# A nanobody against a Christiangramia ferredoxin subunit

The site on the Christiangramia nitrite reductase/ring-hydroxylating ferredoxin subunit posed an awkward chemical problem. It consisted mostly of loops rich in glycine and in polar or acidic residues, so a binder had to compete with water for much of the surface. The structures and binding effects described here, however plausible, were computed and not measured.

Target sequence: MNYGISLNKCKKFNLLEQLYYFRLNTIYMKKLLSLLTVYVLLTACSGSDDSFNNNPNLADLNFRFQVNLSLPEYNNLQFPGNAYATYNYGVKGVVIYNINNDQYVAFELSDPNHPPRSCSAMTLNGVIATCNCDDNSYNVITGQLSEGEGEYGMKPYRVEKSGNMLQVFN

Starting nanobody: EVQLVESGGGVVQPGGSLRLSCAASGFPLRLYNGAWYRQAAGIERELIASILLGDLTFYVDSVKGRFTISRDNSENTMYLQMNSLRAEDTGLYYCARFDLGRWGKIYWGQGTLVTVSS

Co-folded model of the target and the binder:
């Protein structure tokens, strides 16, 4: 699931909306009068692969927590370009980054490229999260591996904003 | 099968330009985040540029203003335009697909060599 698309896109469609589906999706000039895009969206929403853990290093924990942006401890998170780390949720913690006050991203702070250990809770410096077990570092804006090696970037979490409240969840 | 194949590497003089290509197959490039990494000899592989959904782009400071990441969804190909090349840009350049789904999976290409020398 992609954060920009998947957070909003696992929607239930009725038959009338399906008949007008092409009109809503033509904004991106999809080449698909074919079944390919529908197949990808349907398999993403069907959840048939949800039982398969693609990263054996990380537990898929259920959590939800709120961030009240009006509180002083979250003051920097009100400004684009700033990140906030908490170590109370997720496997080893969660970092939240403000893209533009309307969009936020969140990622797991356990290094995704080895099993969790005490040193696996990554330390945030600016927008770089660094694993204390090795030299792997990650960009918290995108979740991508910044330096190092591995098959995974940071595990993404979802963020929804309503007023001055963020909901952060898996 | 997901494949990423880089091309366009070669030898170039300082101040010169190269354009790298990353041909994607087995998936539509427009639905995933892409990136370019580089690895100089004896150094860790480093992210240098990203292109996200909606064509948002990010660059590390060492290449900002000199390199441009882009993609052509009709040809299913991602590009890295490299201008004002310097000796420290020498290295193996990898394209990557980054899946932001549940797990942050990275799919790597095999790399293309760029050598900047006088």
């Amino acid at each position: 699931m992609n954060y920009g698309i998947s957070l909003n896109k696992c929607k239930k469609f009725n038959l009338l909306e399906q008949l007008y589906y092409f009109r809503l999706n033509t904004i991106y000039m999809k080449k698909l009068l074919s079944l390919l895009t529908v197949y990808v969206l349907l398999t993403a929403c069907s959840g048939s692969d949800d039982s398969f853990n693609n990263n054996p290093n990380l537990a898929d924990l259920n959590f939800r927590f709120q961030v009240n942006l009006s509180l002083p401890e979250y003051n920097n998170l009100q400004f684009p370009g700033n990140a906030y780390a908490t170590y109370n949720y997720g496997v080893k913690g969660v970092v939240i980054y403000n893209i533009n006050n309307d969009q936020y991203v969140a990622f797991e702070l356990s290094d995704p490229n080895h099993p969790p250990r005490s040193c696996s809770a990554m330390t945030l410096n600016g927008v770089i999260a660094t694993c204390n077990c090795d030299d792997n570092s990650y960009n918290v804006i995108t979740g991508q591996l910044s330096e190092g090696e591995g098959e995974y970037g940071m595990k993404p979490y979802r963020v929804e904003k309503s007023g001055n409240m963020l909901q952060v969840f898996n | 099968e997901v494949q990423l194949v880089e091309s366009g590497g070669g030898v170039v003089q300082p101040g010169g330009s190269l354009r790298l290509s990353c041909a994607a197959s087995g998936f539509p490039l427009r639905l995933y985040n892409g990136a370019w990494y580089r690895q100089a000899a004896g150094i860790e592989r480093e992210l240098i540029a990203s292109i996200l959904l909606g064509d948002l782009t990010f660059y590390v400071d060492s290449v900002k203003g000199r390199f441009t990441i882009s993609r052509d969804n009709s040809e299913n190909t991602m590009y890295l335009q490299m201008n004002s090349l310097r000796a420290e840009d020498t290295g193996l350049y990898y394209c990557a697909r980054f899946d932001l789904g549940r797990w942050g999976k990275i799919y790597w290409g095999q790399g293309t060599l760029v050598t900047v020398s006088s």

Numbering is sequential along each chain and follows no antibody scheme. All changes were made in the nanobody, each time on the best version so far, called the working design.

## CDR3 and its neighbouring loops

The first design carried L53H+F98S+K105N. In CDR3, F98 had rested against target G143, Q144 and G153, while K105 had formed a salt bridge with target E151 and touched Y152. L53 in CDR2 had no steady partner. The prediction was that this binder should hold the target far less avidly than the starting nanobody. No reliable pose emerged. Losing an aromatic ring and a charge pair together was a plausible cause.

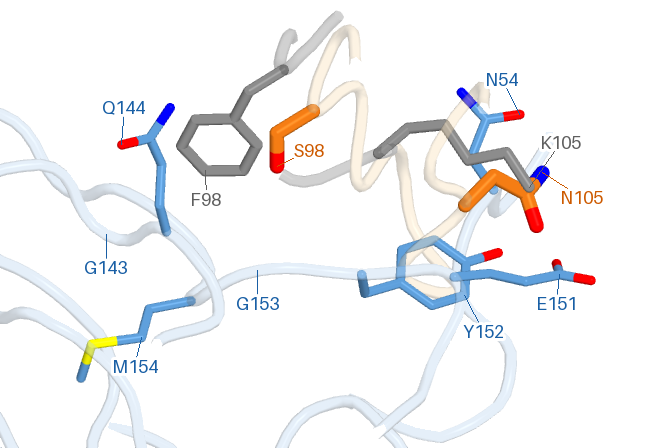
F98S+K105N laid onto the earlier pose, with old side chains gray, new ones orange and target residues, including G143, Q144 and E151, blue. Here and below, any dashes link polar atoms that lie close in one sampled model; a bond that most other predictions lack is treated as absent in the text.

L56F+F98Q+G101E+W103G replaced the same F98 ring along with W103, which had lain against target N53, N54, N55, D60 and K155. G101 had grazed target P156, and L56 in CDR2 had no lasting contact. Predicted binding moved upward, and this became the working design. Q98 hydrogen-bonded to the backbone of target G143 and stayed against Q144. E101 and G103 made only glancing contacts, and F56 made no steady one. An amide may have suited the exposed target backbone, although no single change could be credited.

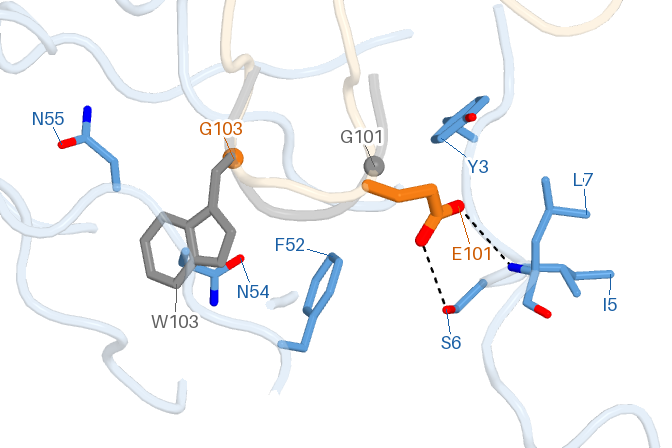
W103G+G101E, with target residues including F52, N54 and N55.

R30S+G54S+L100M altered R30 in CDR1 and G54 in CDR2, neither in steady contact, and L100 in CDR3, which had leaned on target P156. According to the model, the combination likely diminished binding greatly. M100 reached target F107 as well as P156, but framework W108 lost its hydrogen bond to the target G150 backbone, and binder E46 came near the like-charged target E147. These shifts suggested a less favorable seating of the framework.

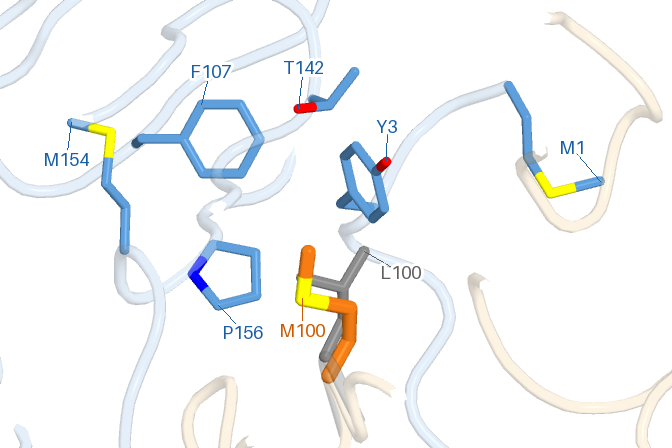
L100M, with target residues including F107, M154 and P156.

G34M was a lone change in CDR1, where glycine had only brushed target Q144. On evaluation, this binder was predicted to bind far more weakly than the working design. Methionine brushed Q144 just as lightly, so the contacts did not explain the loss. A long side chain may have crowded the nanobody's own fold.

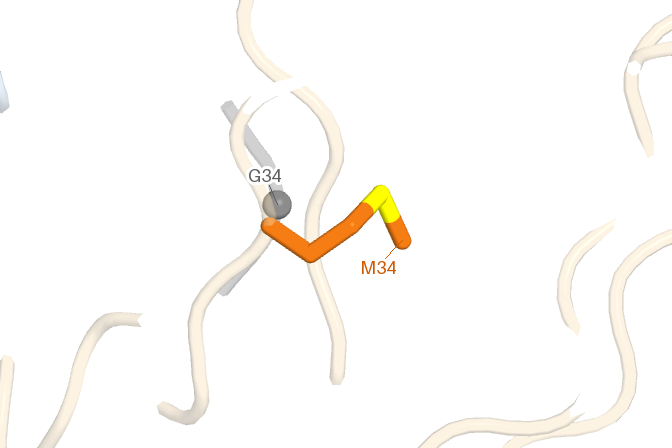
G34M, with no target residue near enough to be drawn.

G34L+L53V+L100F+E101V changed that glycine, the unengaged L53, L100 beside target P156, and E101, which had skimmed target F52 and N54. The model returned severely impaired binding and could not place the nanobody with confidence. This agreed with a need for a small residue at position 34, though the other changes could have contributed.

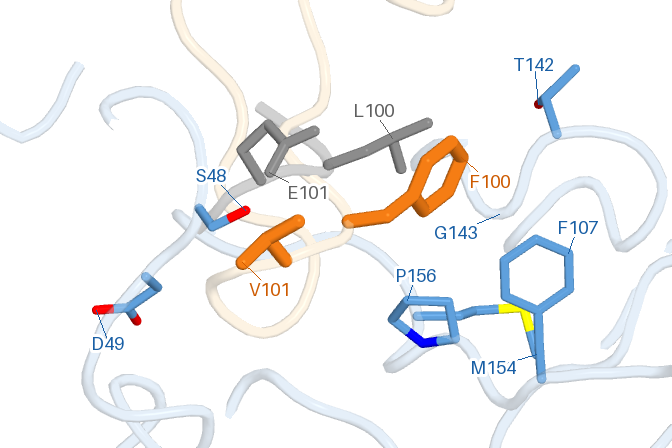
L100F+E101V, with target residues including D49, F107 and P156.

## The CDR3 backbone and flanking side chains

In L53D+L100M+R102G+G104Y, the changes at L53 and L100 were joined by two more in CDR3. G104 had shared a backbone hydrogen bond with target G153, and R102 had lightly touched target D50, F52 to N54, and Y152. This binder was expected to bind much less avidly than the working design. Y104 kept the backbone bond and met target K155 and P156, but M100 had no steady contact and K105 lost its salt bridge to target E151. Making room for tyrosine may have displaced the rest of the loop.

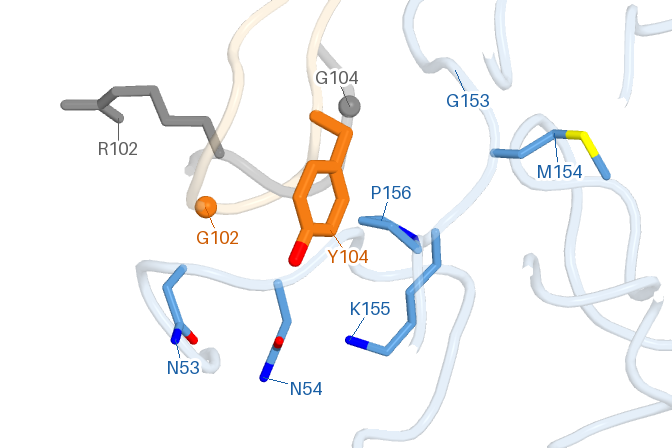
G104Y+R102G near target N53, N54, G153 and K155, with the old binder laid onto the new pose.

R30S+L100M+I106M revisited the unengaged R30 and the L100 contact with target P156. It also replaced I106, which had nestled against target L145, E151, Y152 and G153 and paired its backbone with E151. The computed direction was upward, and all three changes were carried forward.

M106 kept the backbone pairing but left L145, and M100 added target F107. Elsewhere, framework R45 gained a salt bridge to target E149, and F56 settled on target I99. Because R30S+L100M had fared badly alongside G54S, the difference pointed to I106M, the retained G54, or both. Unbranched methionine may have let the paired backbones sit more comfortably.

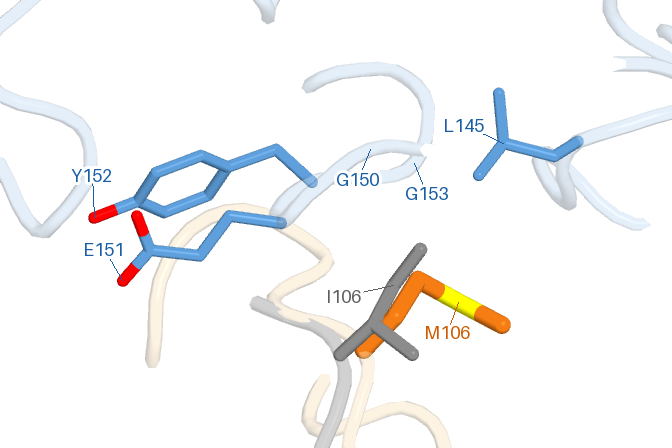
I106M, with target L145 and G150 to G153.

N33D+F58G+Q98K+R102Y spanned all three CDRs. F58 had covered target N139, I141 and T142, and Q98 had hydrogen-bonded to target G143 and Q144. N33 had faint contact with target T142 and Q144, as had R102 with target N54 and Y152. By the model's account, binding was likely much diminished, and no dependable pose was found. Stripping away the ring at 58 while putting a charge at 98 could have undone two neighbouring contact patches.

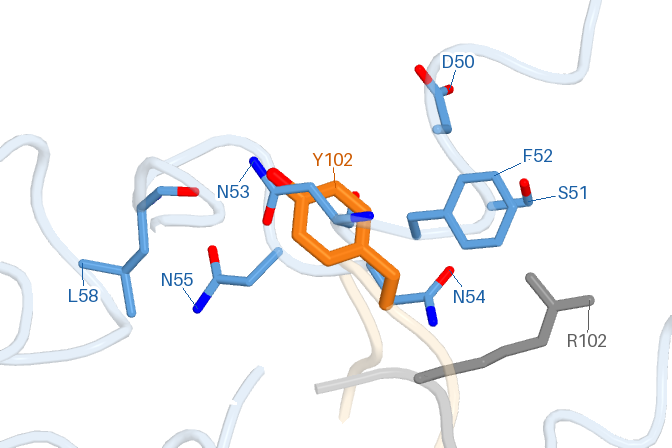
R102Y laid onto the earlier pose, with target residues including D50, F52 and N54.

G104T altered only the glycine whose backbone bonded to target G153. When evaluated, it was predicted to bind far more weakly than the working design, and its placement was uncertain. Here the loss belonged to a single position. Glycine probably allowed a close approach or backbone shape that was costly for threonine, and perhaps for the earlier tyrosine too.

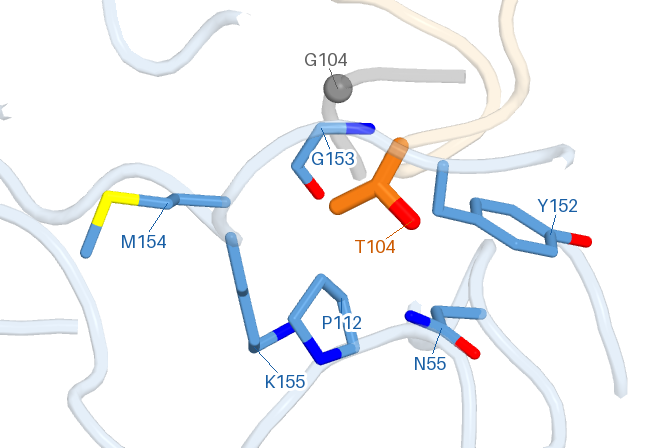
G104T laid onto the earlier pose, with target residues including Y152, G153 and M154.

Q98L+M100T+K105Y replaced the amide bonded to target G143 and Q144, the methionine against target F107 and P156, and the lysine paired with target E151. The model's output was sharply impaired binding, without a trustworthy pose. Leucine's side chain could form no hydrogen bonds, threonine had less reach and tyrosine lacked a positive charge, any of which might have mattered.

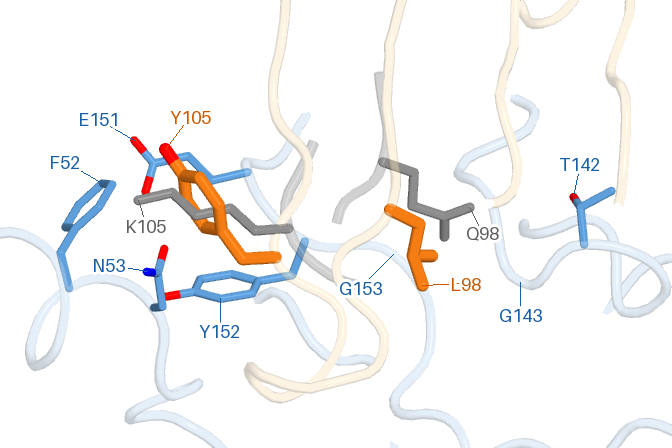
Q98L+K105Y, with target residues including G143, E151 and Y152.

## The CDR2 edge

P28T+L53P+G54S+T57I changed one CDR1 residue and three in CDR2, none in regular contact with the target. The resulting binder was expected to bind less avidly than the working design. S54 just reached target Q103, R45 no longer packed against target E149, and binder E46 approached the acidic target E147. Adding a proline and removing a glycine may have reshaped CDR2, with indirect effects on the interface.

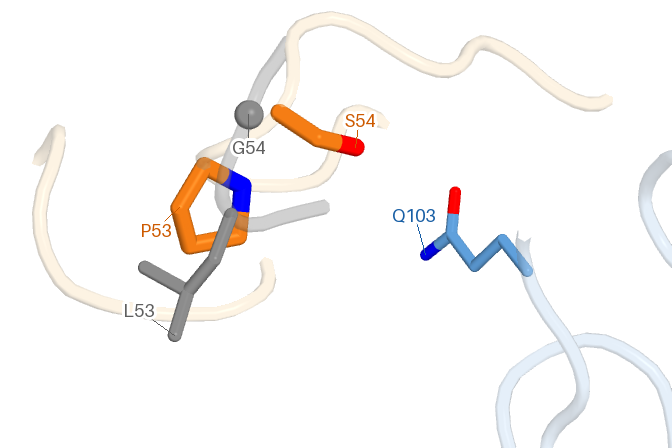
G54S+L53P, with target Q103.

F56V+G104N+K105Y replaced the ring lying on target I99 and I141, the glycine bonded to target G153, and the lysine against target E151 and Y152. Predicted binding went steeply downward, and the model settled on no clear pose. Given G104T, losing the glycine might have been enough, with the missing lysine charge a possible further cost.

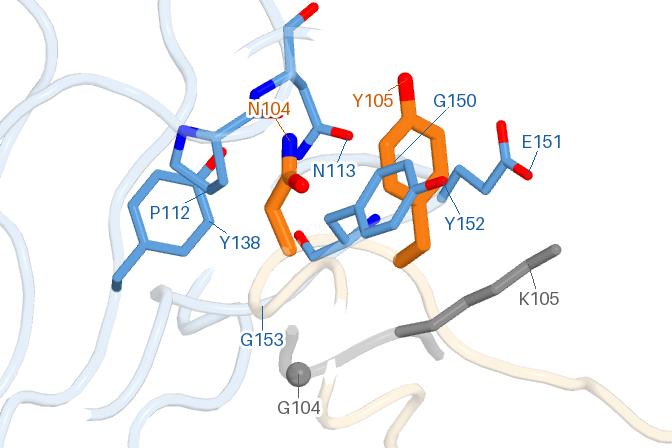
G104N+K105Y laid onto the earlier pose, with target residues including E151, Y152 and G153.

F58W enlarged the CDR2 ring that had covered target N139, I141 and T142. The model indicated that it likely enhanced binding, and it joined the working design. W58 lay on I141 and T142, while R45 packed against target G148 and M106 met target L145. The broader indole probably covered the nonpolar parts of the isoleucine and threonine better, and may have adjusted how the whole nanobody sat.

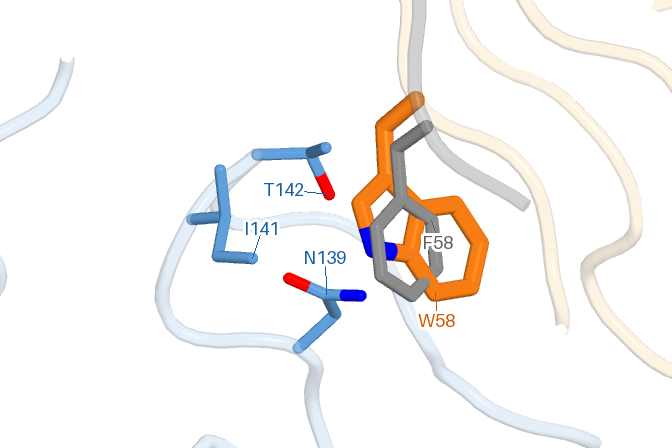
F58W, with target N139, I141 and T142.

## Around target T142 to L145

G34L+W58S+M106Y changed the glycine near target Q144, the tryptophan on target I141 and T142, and the methionine against target L145 and E151 to G153. Evaluation predicted far weaker binding than for the working design. Y106 added contact with Q144 and a hydrogen bond to the L145 backbone, but S58 only grazed target N139, and R45 lost its packing and its salt bridge to target E149. Any local gain from tyrosine was apparently outweighed, perhaps by the lost ring or the bulk at 34.

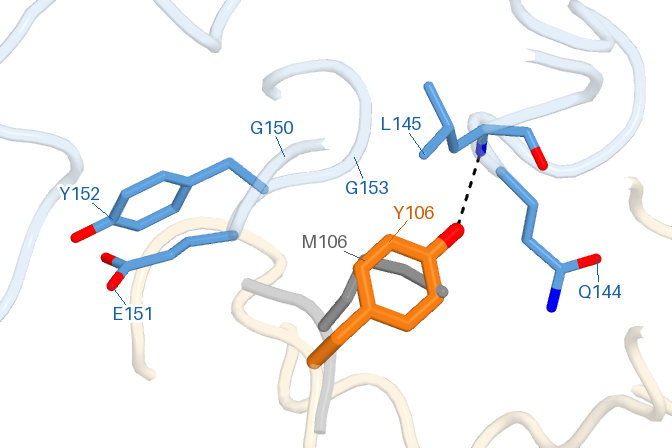
M106Y, with target residues including Q144, L145 and E151.

Y32D+F56V+Q98H+E101L affected the F56 contact with target I99 and I141 and the Q98 bonds to target G143 and Q144. Y32 in CDR1 had no steady partner, and E101 had skimmed target D50, F52 and N54. The model reported essentially unaltered binding, so the working design was kept. H98 hydrogen-bonded to the backbones of target T142 and M154, V56 retained I99, and binder N33 and L53 gained hydrogen bonds to target T142 and Q103, respectively. Histidine seemed able to fill glutamine's polar role, though gains and losses may have cancelled.

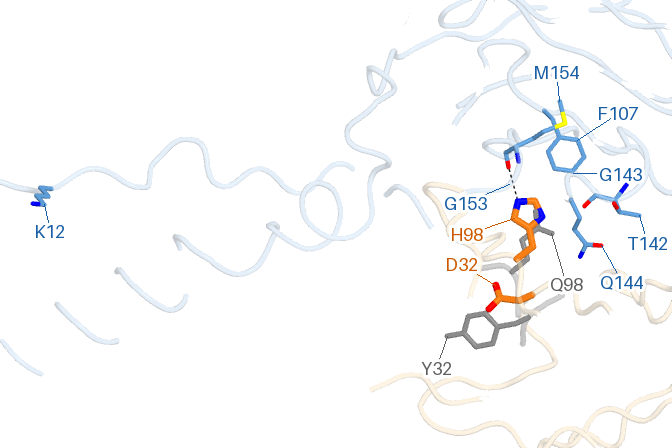
Q98H+Y32D, with target residues including T142, G143, Q144 and M154.

L31D+W58F+Q98R changed the unengaged L31 in CDR1, the indole on target I141 and T142, and the amide bonded to target G143 and Q144. This binder was expected to bind far less avidly than the working design, and it had no credible pose. Phenylalanine at 58 had supported a pose before, so suspicion fell on the new charges, particularly a long arginine at the closely engaged position 98.

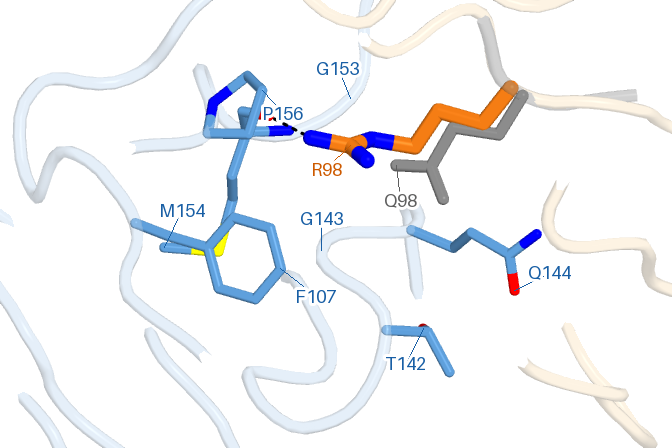
Q98R, with target residues including T142, G143 and Q144.

## The whole interface

The best design overall was the one that introduced F58W. It carried R30S+L56F+F58W+F98Q+L100M+G101E+W103G+I106M, had a confidently modelled interface and was predicted to bind far better than the starting nanobody.

Final sequence: EVQLVESGGGVVQPGGSLRLSCAASGFPLSLYNGAWYRQAAGIERELIASILLGDFTWYVDSVKGRFTISRDNSENTMYLQMNSLRAEDTGLYYCARQDMERGGKMYWGQGTLVTVSS

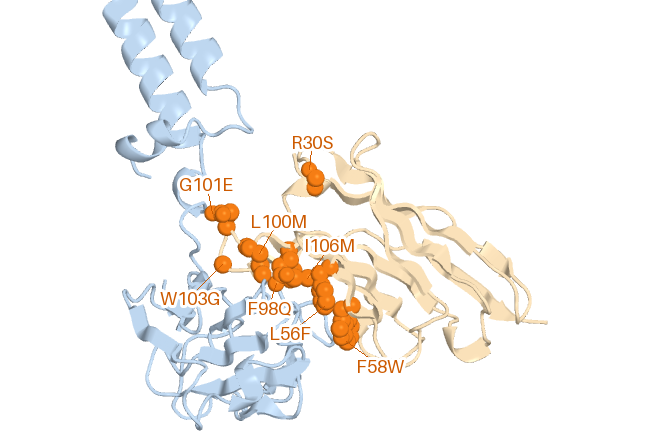
The final complex, with the target pale blue, the binder pale orange and side chains that differ from the start as orange spheres.

The predictions favored a binder that hydrogen-bonded along the target's loop backbone from G143 to G153. Framework Y37, R45, L47 and W108, which were never varied, shared this work with CDR3. In that loop, the favored arrangement was glycine at 104, a flexible nonpolar methionine at 106, and a neutral hydrogen-bonding side chain at 98, either glutamine or possibly histidine.

Around this core, the predictions favored a large aromatic at 58 over target I141 and T142, with nonpolar side chains at 56 for target I99 and at 100 for target F107 and P156. Positive R45, R102 and K105 complemented target E149, D50 and E151, respectively.

The clearest things to avoid, each seen in a lone change, were added bulk at binder G34 and replacement of G104. Combined changes also argued, less firmly, against a small residue at 58, lysine, arginine, leucine or serine at 98, loss of the charge at 105, and replacement of G54.